Researcher: The target is RNA polymerase II C-terminal domain phosphatase-like 3 (CPL3) from Arabidopsis thaliana.

Target sequence: FASQKLSLVLDIDHTLLNSAKFNEVESRHEEILRKKEEQDREKPYRHLFRFLHMGMWTKLRPGIWNFLEKASKLYELHLYTMGNKLYATEMAKLLDPKGVLFNGRVISKGDDGDPLDGDERVPKSKDLEGVMGMESSVVIIDDSVRVWPQHKMNLIAVERYLYFPCSRRQFGLLGPSLLEL

Starting nanobody: EVQLVESGGGLVQPGGSLTLSCAASGFTFSDYWLAWYRQAPGKKRELVAGITYGGNTVYMDSVKGRFTISRDNAKNSVYLQMNSLRAEDTAVYYCATYEYPYSGESFDYWGQGTLVTVSS

Modeller: All structures and binding effects here are computed, not measured.

Researcher: What does G50->A/T52->Y/Y53->S/N56->S in the binder's CDR2 do?

Modeller: It is favored by the calculation and becomes the running best. The starting design has no reliable pose, whereas here binder A50 rests on target L86. Binder Y52 lies against target H53, M54, L86 and E90 and hydrogen-bonds to E90, using both ring and hydroxyl. Binder S53 hydrogen-bonds to the target's M54 backbone, and S56 grazes target H53. The substitutions arrive together, so none earns individual credit.

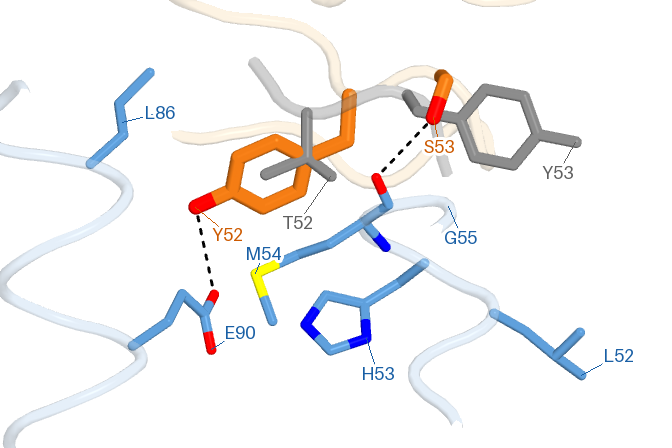
T52->Y/Y53->S, with old side chains gray, new ones orange, and target residues including H53, M54, L86 and E90 blue. These views use one predicted model apiece and draw its polar contacts as dashes; the text follows the consensus of the predictions, so the two can differ.

Researcher: And P101->S/F107->T, in CDR3?

Modeller: The calculation disfavors it. In the running best, binder P101 shares a backbone hydrogen bond with target N84, and F107 leans on target R121. The variant has no dependable pose. Serine could make the same backbone bond, so proline's rigidity may matter, though its effect is not isolated.

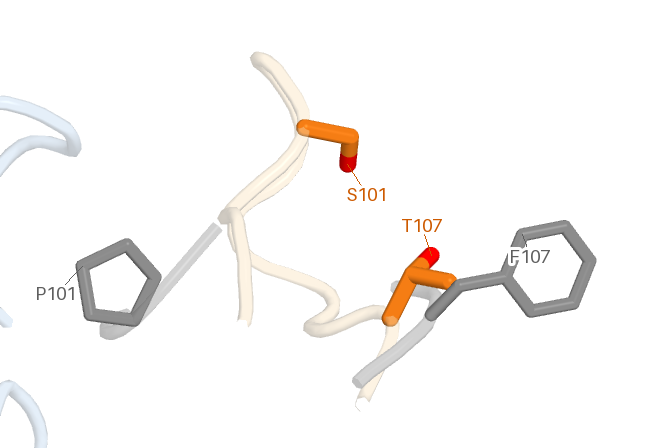
P101->S/F107->T, with the old binder overlaid on the new pose and no target residue near enough to draw.

Researcher: How does S103->G/S106->F fare in that loop?

Modeller: It is neither favored nor disfavored, so the running best stays. Binder position 103 skims target M82 and G83 either way. F106 reaches target Q170, where serine had no steady partner. Other contacts form, but binder R45 loses its bond to the target's D111 backbone and Y100 leaves target K21, so gains and losses may cancel.

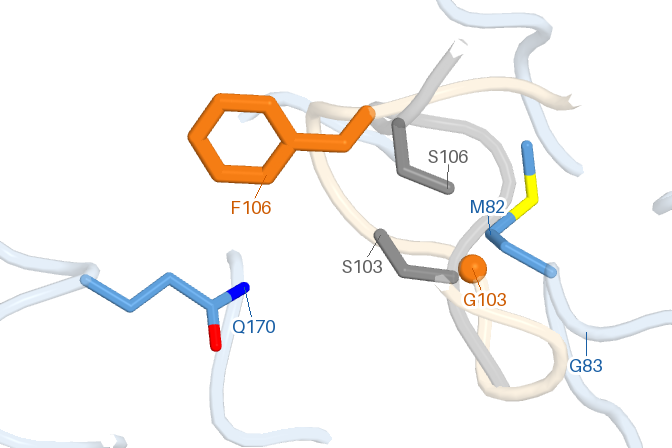
S103->G/S106->F with target M82, G83 and Q170.

Researcher: What about Y102->H/G104->W/F107->W, also in CDR3?

Modeller: This variant is disfavored. Binder Y102 had nestled against target S19, K21, M56 and Y87 while hydrogen-bonding to E24, and now no convincing pose emerges. Histidine may fall short of tyrosine's reach, or the tryptophans may be too bulky where G104 brushed target M82 and F107 met target R121.

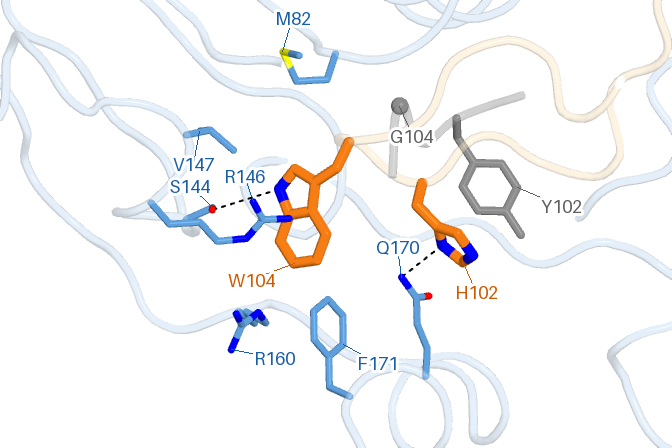
Y102->H/G104->W, with the old binder overlaid on the new pose, near target M82, R146 and F171.

Researcher: And V58->W/P101->S/Y102->F, spanning CDR2 and CDR3?

Modeller: It is disfavored by the calculation, with no trustworthy pose. Tryptophan may crowd target L86, against which binder V58 sat. Phenylalanine lacks the hydroxyl that Y102 offered target E24, and the proline beside target N84 is gone again. Any of these could be responsible.

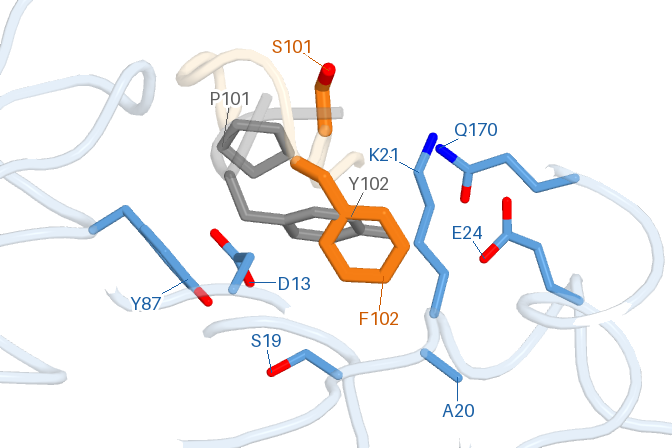
P101->S/Y102->F with target S19, K21, E24 and Y87.

Researcher: What does Y98->V do alone in CDR3?

Modeller: The calculation favors it, making it the running best. Tyrosine pressed against target N84, which valine only brushes. Meanwhile binder P101 gains contact with target Y87, and Y102 hydrogen-bonds to the target's K21 backbone. The smaller side chain plausibly lets the rest of the loop settle.

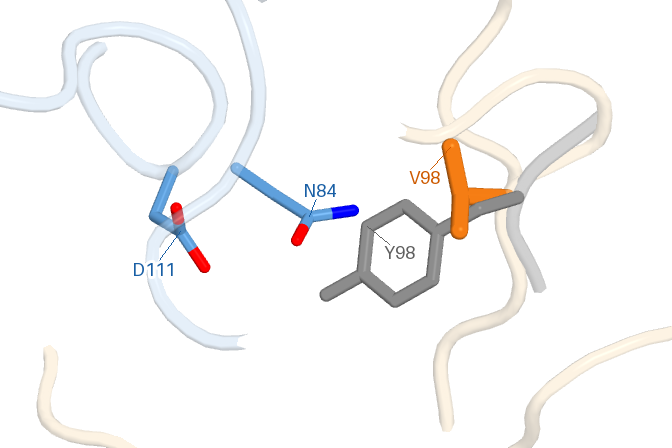
Y98->V with target N84 and D111.

Researcher: How about Y100->S/G104->E, further along the loop?

Modeller: That pair is disfavored. Binder Y100 lay against target K21 and E24, while serine finds no lasting contact. Where glycine only grazed target M82, E104 packs against it, hydrogen-bonds to target S144 and forms a salt bridge with target R146, but also approaches the target's negatively charged D142. The lost ring or the repulsion may outweigh the gains.

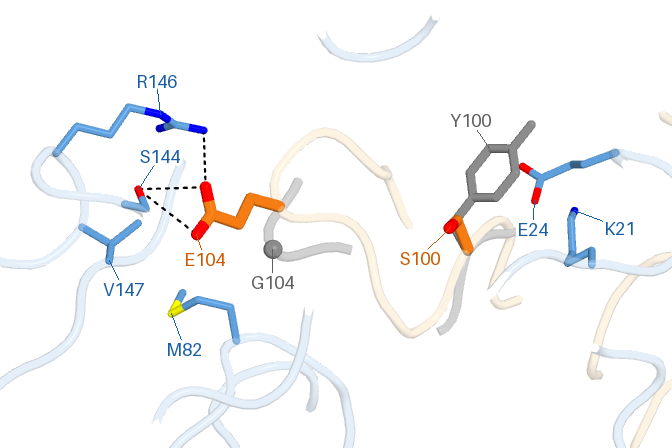
Y100->S/G104->E with target K21, E24, M82, S144 and R146.

Researcher: And the CDR3 combination S103->G/G104->E/S106->Y?

Modeller: It comes out disfavored. These positions made little contact before. Now the binder's G103 backbone hydrogen-bonds to target Q170, E104 pairs with target R160, and Y106 hydrogen-bonds to target D13. However, the pose shifts, separating binder W33 from target M56 and binder V58 from target L86. The new polar bonds may not repay that lost hydrophobic packing.

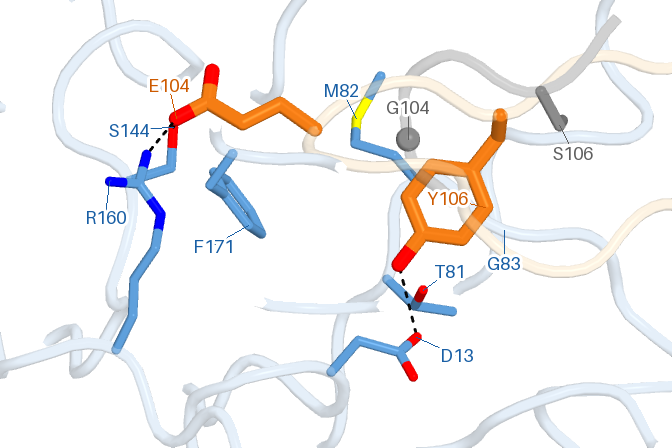
G104->E/S106->Y with target D13, M82, S144 and R160.

Researcher: What happens with S103->T alone?

Modeller: The calculation is about indifferent, and the running best keeps serine. Threonine hydrogen-bonds to target Q170, where serine only skimmed target M82 and G83. Binder R45 gains contact with target G113 and D114, while binder S56 loses target H53. An added hydrogen bond need not improve predicted binding.

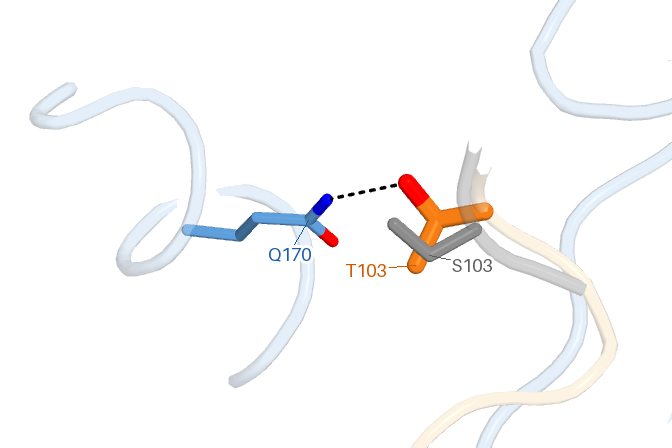
S103->T with target Q170.

Researcher: What about A50->G, restoring the original CDR2 residue?

Modeller: It is strongly disfavored by the calculation. Alanine's methyl group sat against target L86, and without it no reliable pose remains. This isolates binder A50 as important, perhaps because it fills a small hydrophobic gap or holds the backbone steadier than glycine.

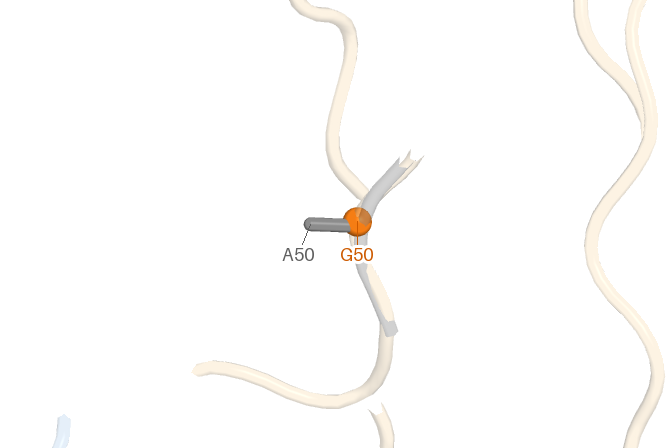
A50->G, with the old binder overlaid on the new pose and no target residue near enough to draw.

Researcher: And Y100->S/F107->T in CDR3?

Modeller: The calculation heavily disfavors it and cannot place the binder with confidence. Binder F107 has no steady target contact in the running best, whereas Y100 covers target K21 and E24. Losing that tyrosine is the likelier cause, since both variants lacking it fare worse, though neither tests it alone.

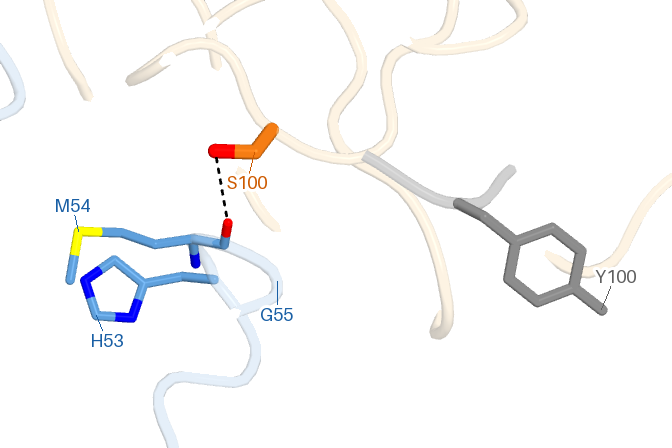
Y100->S, with the old binder overlaid on the new pose, near target H53, M54 and G55.

Researcher: What does pairing G104->E/F107->T give?

Modeller: This variant is favored and becomes the running best. Binder E104 lies against target M82, which glycine hardly reached, while position 107 has no steady contact before or after. The extra packing may help, but the contacts explain little. Each substitution also appears in disfavored variants, so the accompanying changes seem to matter.

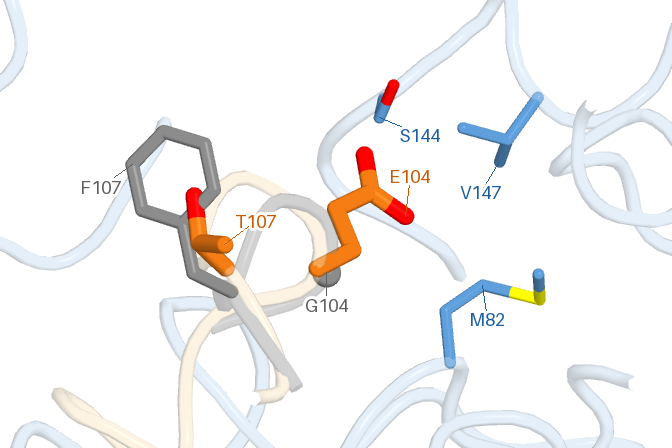
G104->E/F107->T with target M82, S144 and V147.

Researcher: And E105->G, next door?

Modeller: It is disfavored. Binder E105 formed a salt bridge with target R146, and glycine offers no replacement. Losing that charge pair probably contributes, although binder D31 also loses its hydrogen bond to target N23, and binder Y94 leaves target P115.

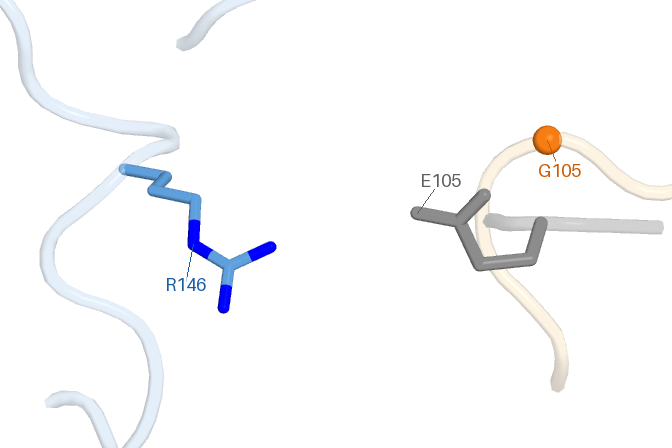
E105->G with target R146.

Researcher: How does P101->S/S103->G fare in CDR3?

Modeller: It is sharply disfavored, leaving no credible pose. In the running best, binder P101 sits against target N84 and Y87, and S103 now hydrogen-bonds to target Q170. Both substitutions could loosen the loop. Every variant containing P101->S loses its pose, which implicates the proline without isolating it.

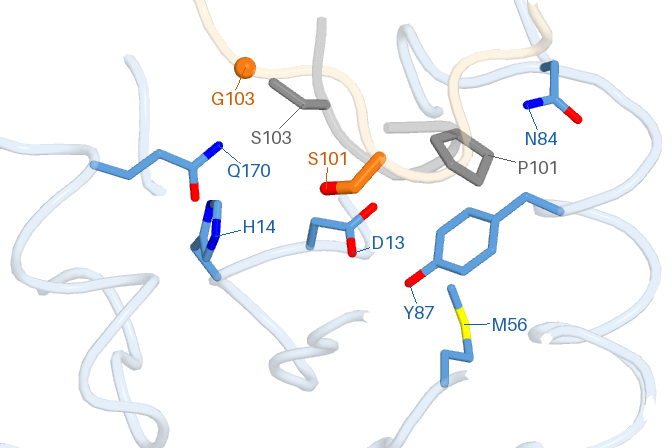
P101->S/S103->G with target N84, Y87 and Q170.

Researcher: Which design is best overall?

Modeller: The one carrying G50->A/T52->Y/Y53->S/N56->S/Y98->V/G104->E/F107->T. The calculation strongly favors it over the start, and its predicted interface is moderately confident.

Final sequence: EVQLVESGGGLVQPGGSLTLSCAASGFTFSDYWLAWYRQAPGKKRELVAAIYSGGSTVYMDSVKGRFTISRDNAKNSVYLQMNSLRAEDTAVYYCATVEYPYSEESTDYWGQGTLVTVSS

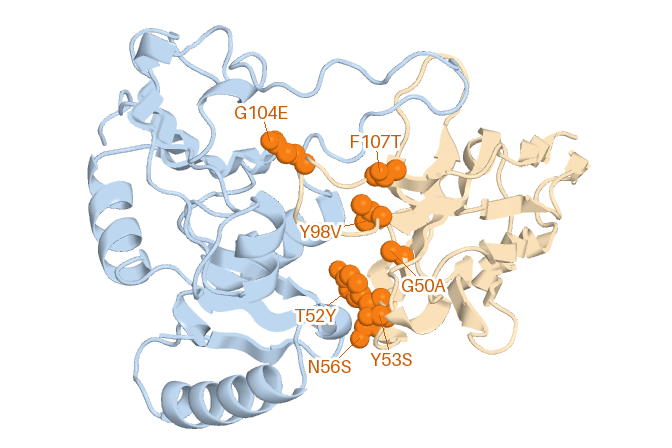
The final complex, with the target pale blue, the binder pale orange and side chains that differ from the start as orange spheres.

Researcher: What does this target want from a binder?

Modeller: The predictions favor hydrophobic cover for target L86 from binder W33, L47, V58 and A50, whose methyl group has the clearest support. Nearby, they favor a CDR2 with aromatic Y52 reaching target E90 and small, polar S53 bonding to the target's M54 backbone. The binder's framework residues Y37, R45, Y94 and W110 meet the target loop from D111 to L116, though no variant tests them.

In the binder's CDR3, the predictions favor compact valine at 98, tyrosines at 100 and 102 against target K21 and E24, proline at 101 beside target N84, and an acid at 105 facing target R146. Binder E104 and T107 are favored as a pair. The predictions argue against glycine at binder 50 or 105, combinations that replace the proline or its flanking tyrosines, and new polar contacts that come at the expense of existing packing.